Engineer: The target is an ANTAR domain-containing protein from Micrococcales; the stretch shown may be one domain of it. ANTAR domains are best known as RNA-binding regulators. The binder is a nanobody, and both chains are numbered straight along the sequences shown, not by an antibody scheme.
Target: MGLCGSNTGALSDEDSAIGLALVDVATISLLHEQALRESTLVNDQLQRALNSRVLIEQAKAVIAQMNGVDMNEAFARLARYARPDHLNLREPSGKIVEGSLAL
Starting nanobody: QVQLQESGGGLVQPGGSLRLSCAASGLGENVIFDSWYRQAPGKERELVATTFVKINLKQYADSVKGRFTISRDNAKNTVSLQMNSLKPEDTAVYYCNLAGKGGGEFDAYWGQGTQVTVSS

Here is the predicted structure of the unmutated complex.
């Protein structure tokens, strides 16, 4: 598994949250490749992860457009908001795109 | 139970126009955004346009801005993509993508795709 910036040392909570989010993306890509050969359960997990990615990307786009910030800053806001909830990005992303949450 | 049906693809000459449609069932009023993606042979799927249901915002890829227009008929749960001034580089399978909250969770759904071919 290729993780960048998720290794040793005393990381801040924000750096750890960003690192965990990047691991999730890499994990989704690897599971997708494996699921082409594996069970229905793995296919369901991969499909849910891909659907989460769509929601997250659109939420970032909304944050970026509505606040005049770039996509990196948009993600940072989303990650900061989700940190108390163990980086659960799906729910806040959905709320952002439906207009019930502004960051 | 959510089903998406794309239509409107086909063969068209450069400079021509096509209108794609995507009808959705199974989510009713719970749709939060609709997008069109496209995938050309040997390339990754790319976002073309998005319209949000409750936010007054539409977004377009730079390559199609000014030529494509996304619109939504909320009463029919139908999203459309008007494609004008078509170029050979617009040739791709176009996929409808829709997101909503069904069964208490936000999720996203994909259509089967419709082929658009721009060729002399």
């Amino acid at each position: 598994m290729g993780l960048c910036g998720s290794n040793t040392g005393a990381l801040s909570d924000e750096d750890s949250a960003i690192g965990l989010a990047l691991v999730d993306v890499a994990t989704i890509s690897l599971l997708h490749e494996q699921a082409l050969r594996e069970s229905t359960l793995v296919n369901d997990q991969l499909q849910r992860a891909l659907n989460s990615r769509v929601l997250i990307e659109q939420a970032k786009a909304v944050i970026a457009q509505m606040n005049g910030v770039d996509m990196n800053e948009a993600f940072a806001r989303l990650a900061r908001y989700a940190r108390p909830d163990h980086l659960n990005l799906r729910e806040p992303s959905g709320k952002i795109v439906e207009g019930s949450l502004a960051l | 139970q959510v089903q998406l049906q794309e239509s409107g693809g086909g063969l068209v000459q450069p400079g021509g126009s096509l209108r794609l449609s995507c009808a959705a069932s199974g989510l009713g009023e719970n749709v939060i955004f609709d997008s069109w993606y496209r995938q050309a042979p040997g390339k990754e799927r790319e976002l073309v346009a998005t319209t949000f249901v409750k936010i007054n915002l539409k977004q377009y890829a730079d390559s199609v801005k000014g030529r494509f227009t996304i619109s939504r008929d909320n009463a029919k749960n139908t999203v459309s993509l008007q494609m004008n001034s078509l170029k050979p580089e617009d040739t791709a399978v176009y996929y409808c993508n829709l997101a909503g909250k069904g069964g208490g969770e936000f999720d996203a759904y994909w259509g089967q795709g419709t082929q658009v071919t721009v060729s002399s």
Where does the nanobody sit, and how solid is that knowledge?

Analyst: It sits mainly on helical surface, over two stretches of the target: Gln47 to Met66, and Arg90 to Glu98 with Gly99 in the loop just after. Val54, Leu55, Val62 and Val97 offer greasy surface, Gln58 and Asn51 offer hydrogen bonds, and Arg90 and Glu98 carry charge. All of it, poses and binding effects alike, comes from structure prediction; nothing here has been measured in a laboratory.

Engineer: Start in CDR2, where the binder's Phe52 packs against the target's Gln58, Val62 and Val97. Good or bad for binding: phenylalanine 52 to proline?

Analyst: Bad, and by a wide margin in the prediction. The model no longer finds a dependable placement for the binder. Proline is smaller and has no aromatic ring, which probably costs the packing. The starting design stays.

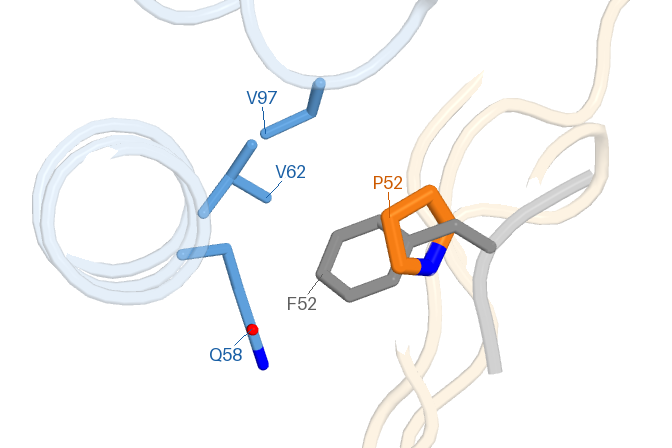
Phenylalanine 52 to proline, laid onto the earlier pose, near target Gln58, Val62 and Val97; old side chain gray, new orange, target blue. Only one of the repeated predictions is pictured each time, with dashes for its possible hydrogen bonds; the discussion ignores those that don't recur across predictions.

Engineer: Before I put phenylalanine 52 to tryptophan on the order sheet, tell me: does it hurt binding to the target? It would face the same three target residues.

Analyst: Yes, predicted binding suffers badly, and again no trustworthy pose emerges. Tryptophan keeps the aromatic character, so its extra bulk is the likelier problem. The starting design remains the reference.

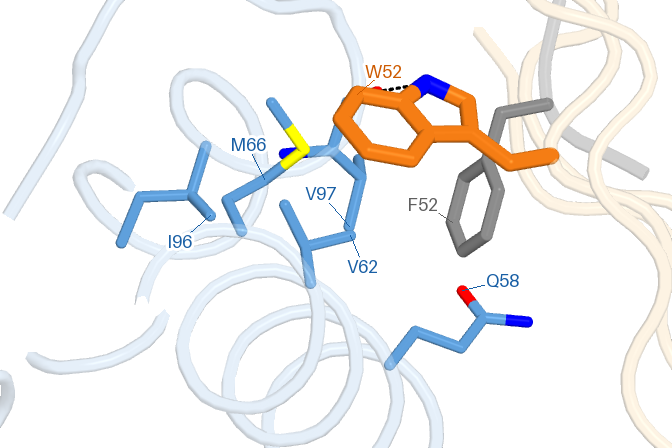
Phenylalanine 52 to tryptophan, with target Gln58, Val62, Met66, Ile96 and Val97.

Engineer: I'm tempted to drop a triple variant: phenylalanine 33 to methionine, lysine 101 to glutamate and phenylalanine 106 to arginine. Phe33 packs on the target's Val54, Leu55, Gln58 and Val97. Lys101 only brushes Glu91. Phe106 packs on Leu55, Glu91, Gly94, Lys95 and Glu98, and its backbone hydrogen-bonds to Arg90. Would that mean missing a better binder?

Analyst: No, drop it; the predicted binding collapses, and the model can't place the interface. Arginine swaps a greasy ring for a charged chain at 106, a plausible contributor, but the three mutations can't be separated.

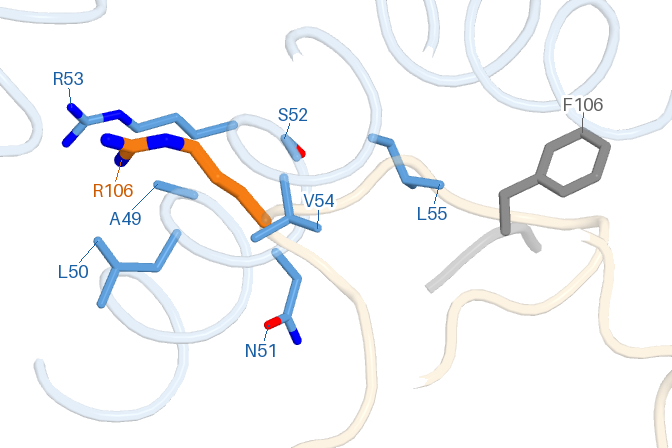
Phenylalanine 106 to arginine, laid onto the earlier pose, with target residues Ala49 through Leu55.

Engineer: Back to Phe52 and its packing on Gln58, Val62 and Val97. Does phenylalanine 52 to leucine reduce how well the binder holds onto the target?

Analyst: Yes, the predicted hold is greatly reduced, with no reliable pose. Leucine is greasy but not aromatic, so grease alone appears not to be enough here. The variant is set aside.

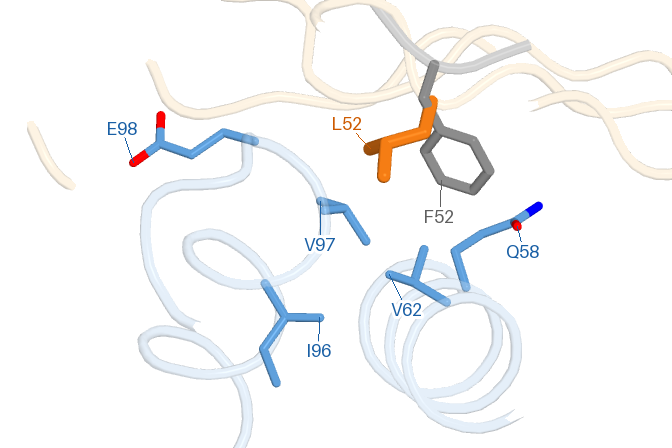
Phenylalanine 52 to leucine, laid onto the earlier pose, with target Gln58, Val62, Ile96, Val97 and Glu98.

Engineer: Good or bad for binding: serine 35 to tyrosine? Ser35, in CDR1, hydrogen-bonds to the target's Gln58.

Analyst: Bad, again by a large predicted margin, and the pose is lost. Tyrosine can still hydrogen-bond, but it is far larger than serine and may simply not fit. Serine stays.

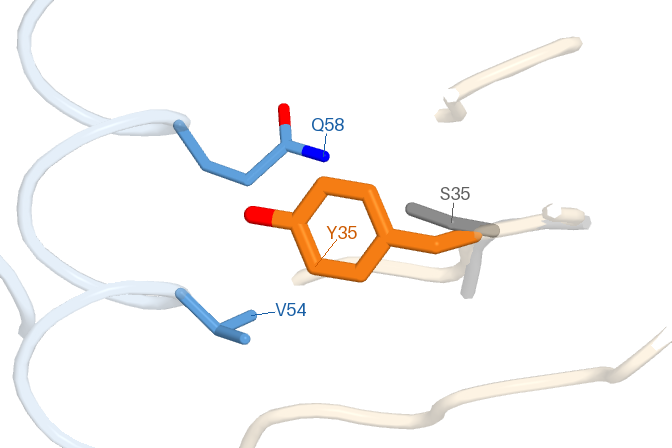
Serine 35 to tyrosine, laid onto the earlier pose, with target Val54 and Gln58.

Engineer: Before I order phenylalanine 33 to tryptophan, isoleucine 55 to leucine and phenylalanine 106 to leucine together, tell me: do they hurt binding? Phe33 and Phe106 have the contacts we covered; Ile55 packs on the target's Val62, Met66, Val97 and Gly99.

Analyst: No, the variant is predicted to be essentially neutral, so the starting design is kept. Trp33 retains all of Phe33's contacts, while Leu55 loses only Met66. Leu106 keeps Leu55 and the backbone bond to Arg90 but drops its other packing. The binder's Asp107 loses its salt bridge with Arg90, while Glu44 and Lys101 gain salt bridges with Arg53 and Glu98. These gains and losses may offset each other.

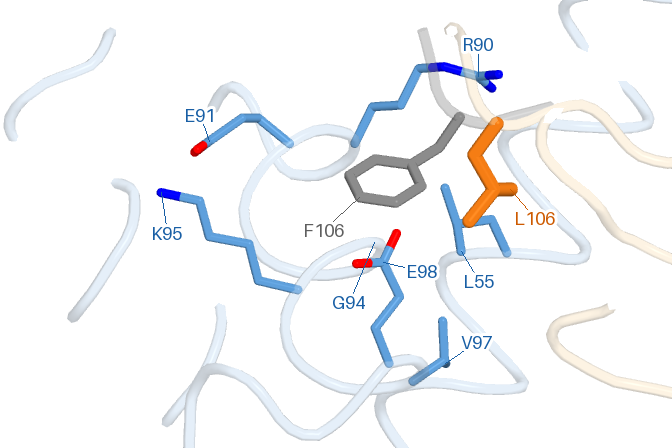
Phenylalanine 106 to leucine, with target Leu55, Arg90, Glu91, Gly94, Lys95, Val97 and Glu98.

Engineer: I'm tempted to drop lysine 54 to aspartate, leucine 57 to serine and alanine 108 to arginine from the panel. Lys54 hardly meets Glu98, Leu57 packs on Val62 and Gln65, and Ala108 packs on Asn51 and Val54, with a backbone hydrogen bond to Asn51. Would I miss a better binder?

Analyst: No, drop it; predicted binding falls steeply and the pose is unresolved. Serine is smaller and more polar than leucine, which probably weakens the packing at 57, though the blame can't be divided.

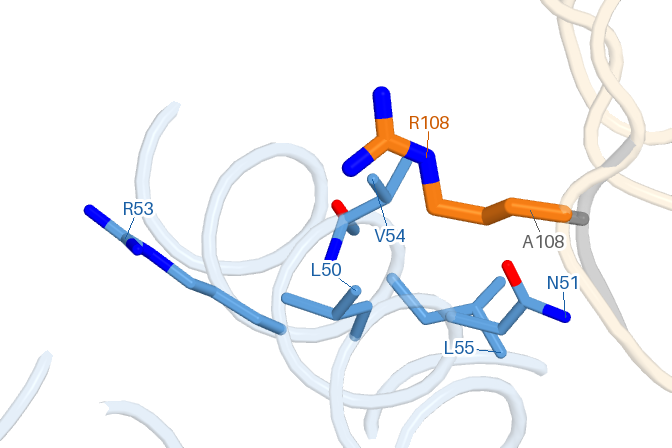
Alanine 108 to arginine, laid onto the earlier pose, with target Leu50, Asn51, Arg53, Val54 and Leu55.

Engineer: I hope you don't mind one more at Phe52, still packed on Gln58, Val62 and Val97: does phenylalanine 52 to aspartate loosen the hold?

Analyst: Yes, severely, according to the prediction, and no credible pose is returned. A small charged side chain is probably a poor match for the two valines. Phe52 stays for now.

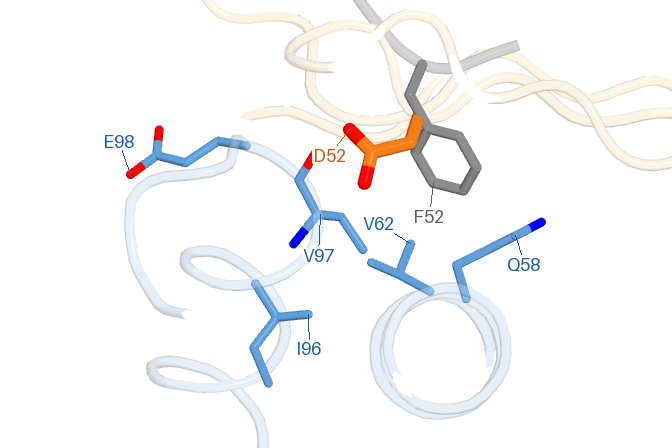
Phenylalanine 52 to aspartate, laid onto the earlier pose, with target Gln58, Val62, Ile96, Val97 and Glu98.

Engineer: Good or bad for binding: phenylalanine 33 to methionine, isoleucine 55 to leucine and asparagine 97 to phenylalanine? Phe33 and Ile55 pack as described, and Asn97 only grazes the target's Val54.

Analyst: Good: the variant is predicted to bind better and becomes the best design so far. Met33 keeps Gln58 and Val97, Leu55 keeps Val62 and Gly99, and Phe97 now packs on Val54. The binder's Tyr37 gains packing on Val54 and a hydrogen bond to Gln58, and Gln59 gains one to Gln65; Asp107 loses its bond to Asn51. The larger, greasier side chain at 97 may help, but no single mutation can be credited.

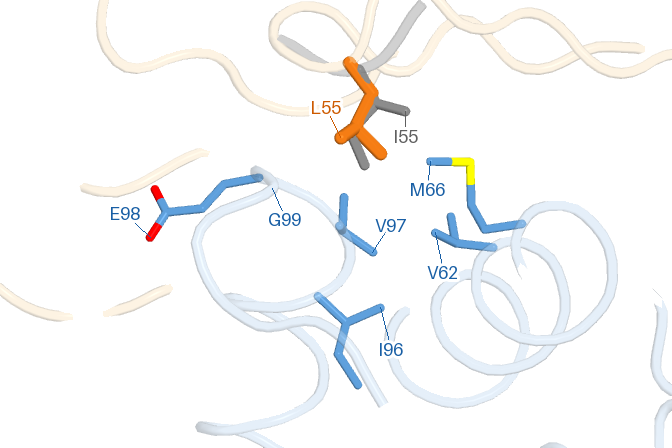
Isoleucine 55 to leucine, with target Val62, Met66, Ile96, Val97, Glu98 and Gly99.

Engineer: Before I order serine 35 to asparagine, leucine 57 to threonine and glutamine 59 to tyrosine, do they hurt binding? Ser35 bonds to Gln58 and Leu57 packs on Gln65. Gln59 bonds to the backbone of Ala61 and also bonds to and packs on Gln65.

Analyst: Yes, binding is predicted to be plainly worse, and the binder settles in a different pose. Asn35 still bonds to Gln58, but Thr57 has no lasting contact and Tyr59 only skims Glu57. Losing the contacts at 57 and 59 probably matters, in shares we can't assign. The best design so far is unchanged.

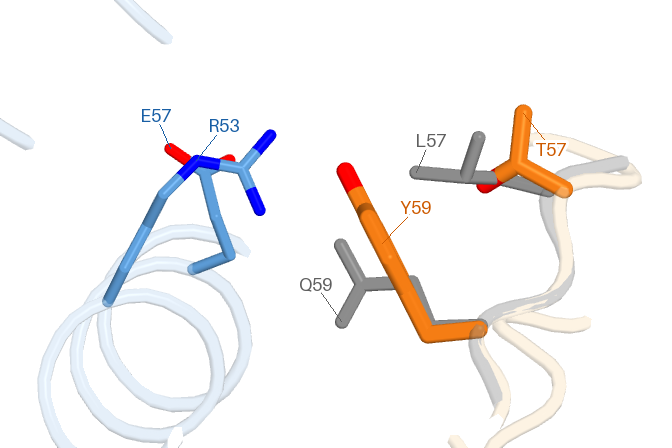
Glutamine 59 to tyrosine and leucine 57 to threonine, the old binder laid onto the new pose, with target Arg53 and Glu57.

Engineer: I'm tempted to drop isoleucine 32 to asparagine, threonine 50 to asparagine and glutamine 59 to asparagine. Ile32 packs on the target's Gly94, Val97 and Glu98; Thr50 packs on and bonds to Gln58; Gln59 holds Ala61 and Gln65. Would I miss a better binder?

Analyst: No, drop it; the predicted loss is large, and the interface can't be placed with confidence. Asparagine is shorter than glutamine and may not reach as well from 59, but the three mutations are untested apart.

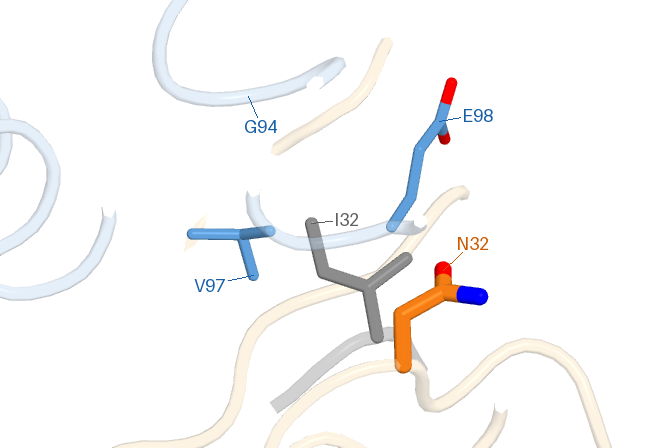
Isoleucine 32 to asparagine, with target Gly94, Val97 and Glu98.

Engineer: Does combining isoleucine 32 to alanine, phenylalanine 52 to tyrosine and phenylalanine 97 to leucine reduce the hold? Ile32 and Phe52 have the packing already described, and Phe97 packs on Val54.

Analyst: No, the hold is predicted to become firmer, and this is now the best design so far. Tyr52 still packs on Val62 and Val97 and adds hydrogen bonds to Gln58, both side chain and backbone. Ala32 keeps only Glu98, and Leu97 is barely in reach of Val54. Elsewhere, the binder's Leu47 gains packing on Gln58, while Phe106 gains Leu55 but gives up Glu91 and Lys95. Tyrosine keeps the ring and adds a polar group, a likely but unisolated benefit.

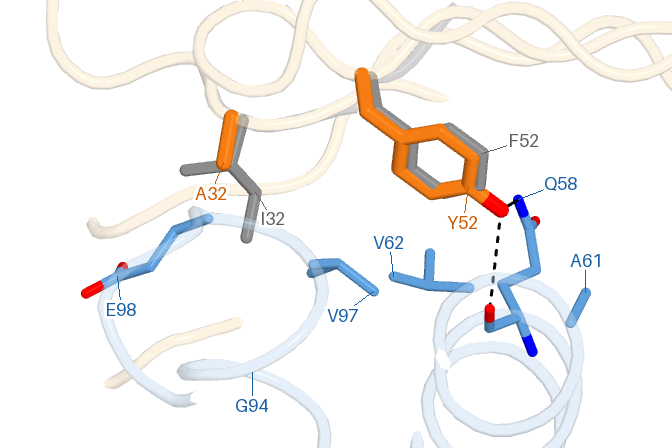
Phenylalanine 52 to tyrosine and isoleucine 32 to alanine, with target Gln58, Ala61, Val62, Gly94, Val97 and Glu98.

Engineer: Good or bad for binding: methionine 33 to glutamate, tyrosine 52 to asparagine and phenylalanine 106 to valine? Met33 packs on Gln58 and Val97, and Tyr52 has the contacts you just gave. Phe106 packs on Leu55, Gly94, Val97 and Glu98, with its backbone bonded to Arg90.

Analyst: Bad, with a large predicted drop and no pose to rely on. Two aromatic rings disappear at once, which probably strips away packing, though the mutations can't be ranked. The variant isn't carried forward.

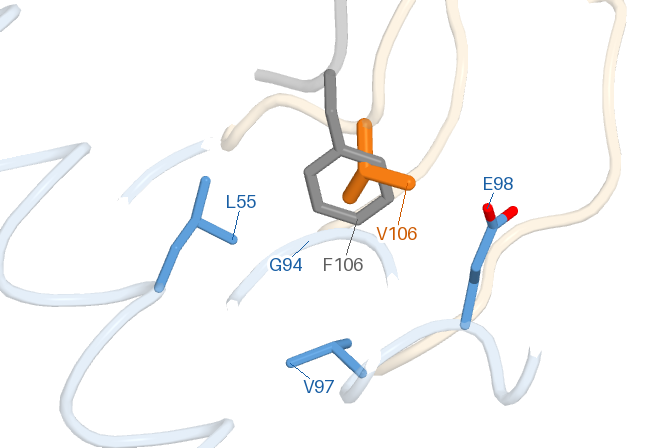
Phenylalanine 106 to valine, with target Leu55, Gly94, Val97 and Glu98.

Engineer: Before I order methionine 33 to glutamate, aspartate 107 to leucine and alanine 108 to asparagine, do they hurt binding? Asp107 bonds to Asn51 and forms a salt bridge with Arg90; Ala108 packs on Asn51 and bonds to it through its backbone.

Analyst: Yes, predicted binding suffers heavily, and the pose is again uncertain. Leucine has no charge to pair with Arg90, a probable part of the loss, but the other two mutations may contribute.

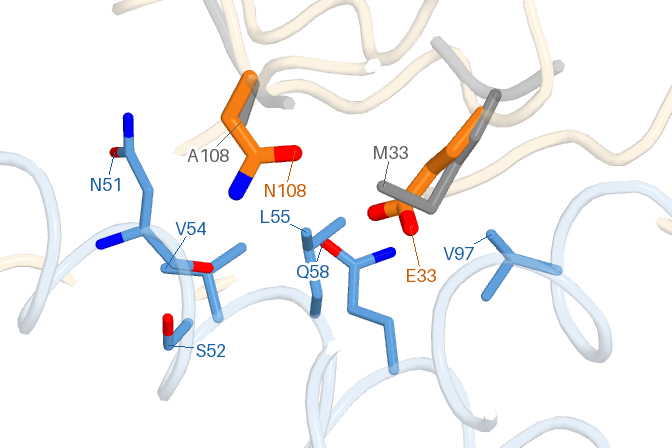
Methionine 33 to glutamate and alanine 108 to asparagine, laid onto the earlier pose, with target Asn51, Ser52, Val54, Leu55, Gln58 and Val97.

Engineer: I'm tempted to drop serine 35 to arginine, tyrosine 52 to serine and leucine 55 to tryptophan. Ser35 bonds to Gln58, Tyr52 bonds to Gln58 and packs on both valines, and Leu55 packs on Val62 and Gly99. Is a better binder lost?

Analyst: No, drop it; the prediction is far worse, without a settled pose. Serine at 52 lacks the aromatic ring, a likely weakness, but the bulky changes at 35 and 55 could matter as well.

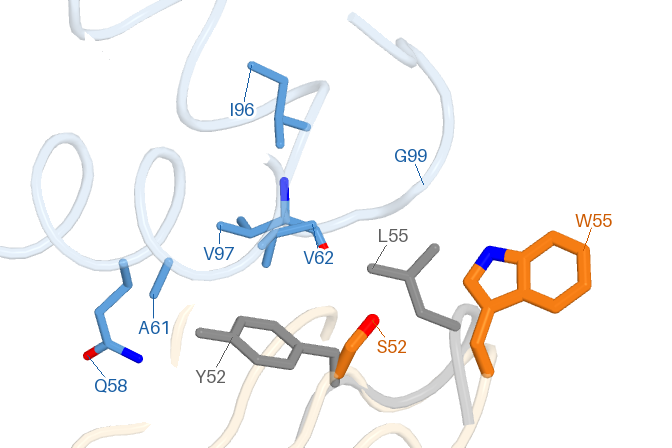
Leucine 55 to tryptophan and tyrosine 52 to serine, laid onto the earlier pose, with target Gln58, Ala61, Val62, Ile96, Val97 and Gly99.

Engineer: Does tyrosine 52 to phenylalanine, with leucine 57 to asparagine and lysine 101 to valine, weaken the hold? Tyr52 is as before, Leu57 packs on Gln65, and Lys101 just touches Glu98.

Analyst: Yes, the hold is predicted to be much weaker. Yet here the pose is readable: Phe52 packs on Gln58, Val62 and Val97 without the hydrogen bonds, Asn57 bonds to Gln65, and Val101 has no steady contact. Losing the polar group at 52 may contribute, but these contacts don't explain so large a drop.

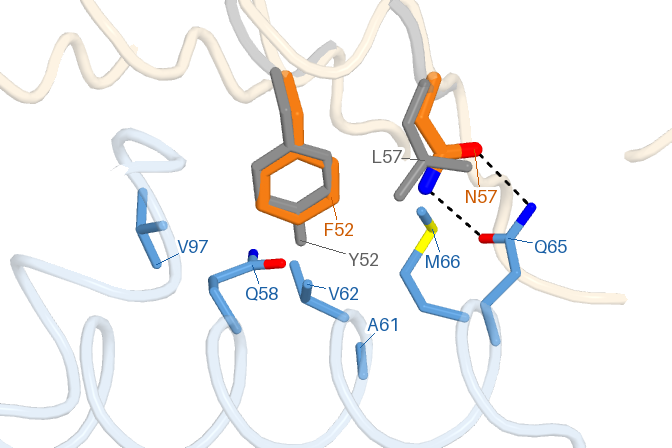
Tyrosine 52 to phenylalanine and leucine 57 to asparagine, with target Gln58, Ala61, Val62, Gln65, Met66 and Val97.

Engineer: Good or bad for binding: methionine 33 to glycine, alone? Met33 packs on Gln58 and Val97.

Analyst: Bad: binding is predicted to be clearly worse. Gly33 scarcely meets Val97, and although Ala32 picks up that valine, Tyr37 and Thr50 lose their hydrogen bonds to Gln58 and Leu47 loses its packing there. Glycine has no side chain to fill the space, the likely reason. Methionine stays.

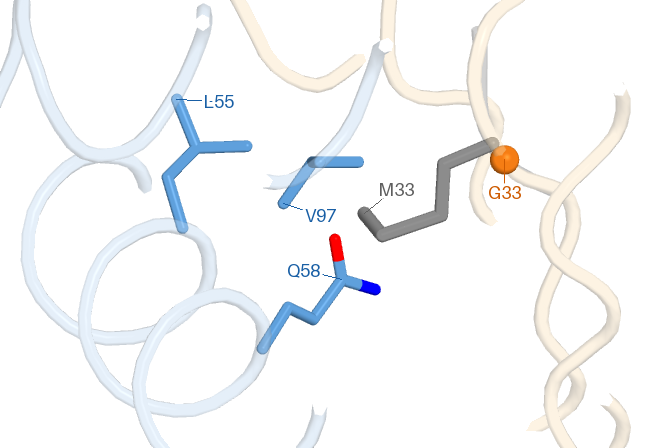
Methionine 33 to glycine, with target Leu55, Gln58 and Val97.

Engineer: Before I order lysine 101 to leucine, again alone, does it hurt binding? Lys101 has only a marginal contact with Glu98.

Analyst: No, it is predicted to help, and the variant becomes the best design so far. Leu101 makes no steady contact with the target, and Phe106 even loses its packing on Glu98, so the contacts leave the gain unexplained.

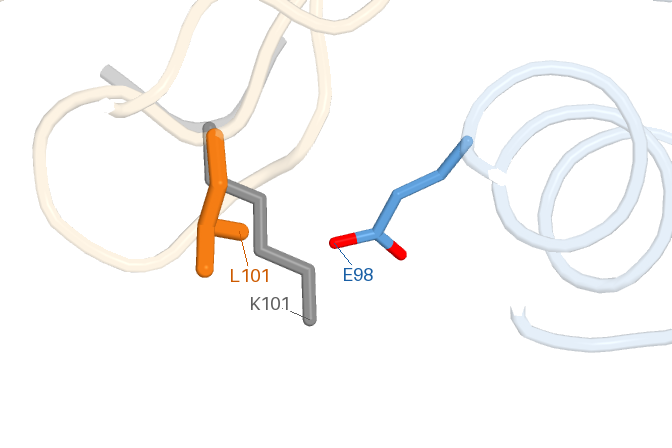
Lysine 101 to leucine, with target Glu98.

Engineer: Which design comes out on top overall, then?

Analyst: That last variant, predicted to be far better than the start, with moderate confidence in its interface. It carries Ala32, Met33, Tyr52, Leu55, Leu97 and Leu101.
Final nanobody: QVQLQESGGGLVQPGGSLRLSCAASGLGENVAMDSWYRQAPGKERELVATTYVKLNLKQYADSVKGRFTISRDNAKNTVSLQMNSLKPEDTAVYYCLLAGLGGGEFDAYWGQGTQVTVSS

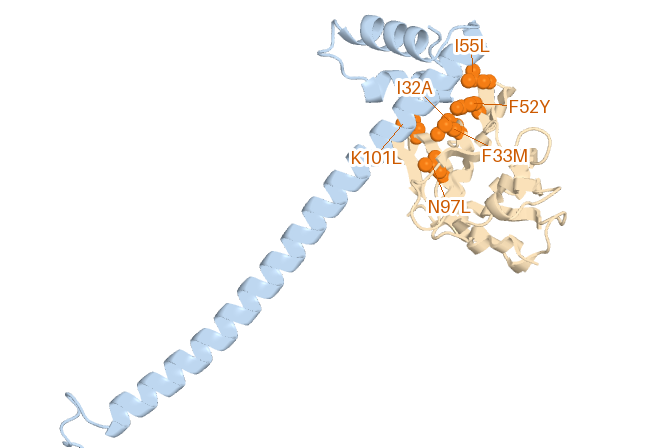
The whole final complex, target pale blue and binder pale orange, with side chains that differ from the start as orange spheres.

Engineer: What does this target want from a binder?

Analyst: The predictions favor an aromatic side chain at 52, against Gln58, Val62 and Val97. Tyrosine is in the best design and phenylalanine served earlier ones, while proline, tryptophan, leucine and aspartate each failed alone. At 33, keep a sizeable, uncharged side chain such as methionine: glycine alone was worse, and glutamate appeared only in failing combinations. At 35, keep small, polar serine facing Gln58; tyrosine alone was far worse.

The rest is less certain, because most of those mutations came in groups. Leucine suits 55, beside Val62 and Gly99. Leu57 and Gln59 look worth keeping near Val62, Ala61 and Gln65, since every variant that changed either one declined. Phe106 covers Leu55, Gly94 and Val97; leucine there was tolerated in a neutral combination, whereas arginine and valine sat in failing ones. Asp107 pairs with Arg90, and small Ala108 sits against Asn51; variants replacing either fell sharply. At 101, leucine helped on its own, for reasons the contacts don't show. Above all, the predictions advise against losing the ring at 52 or putting bulk at 35.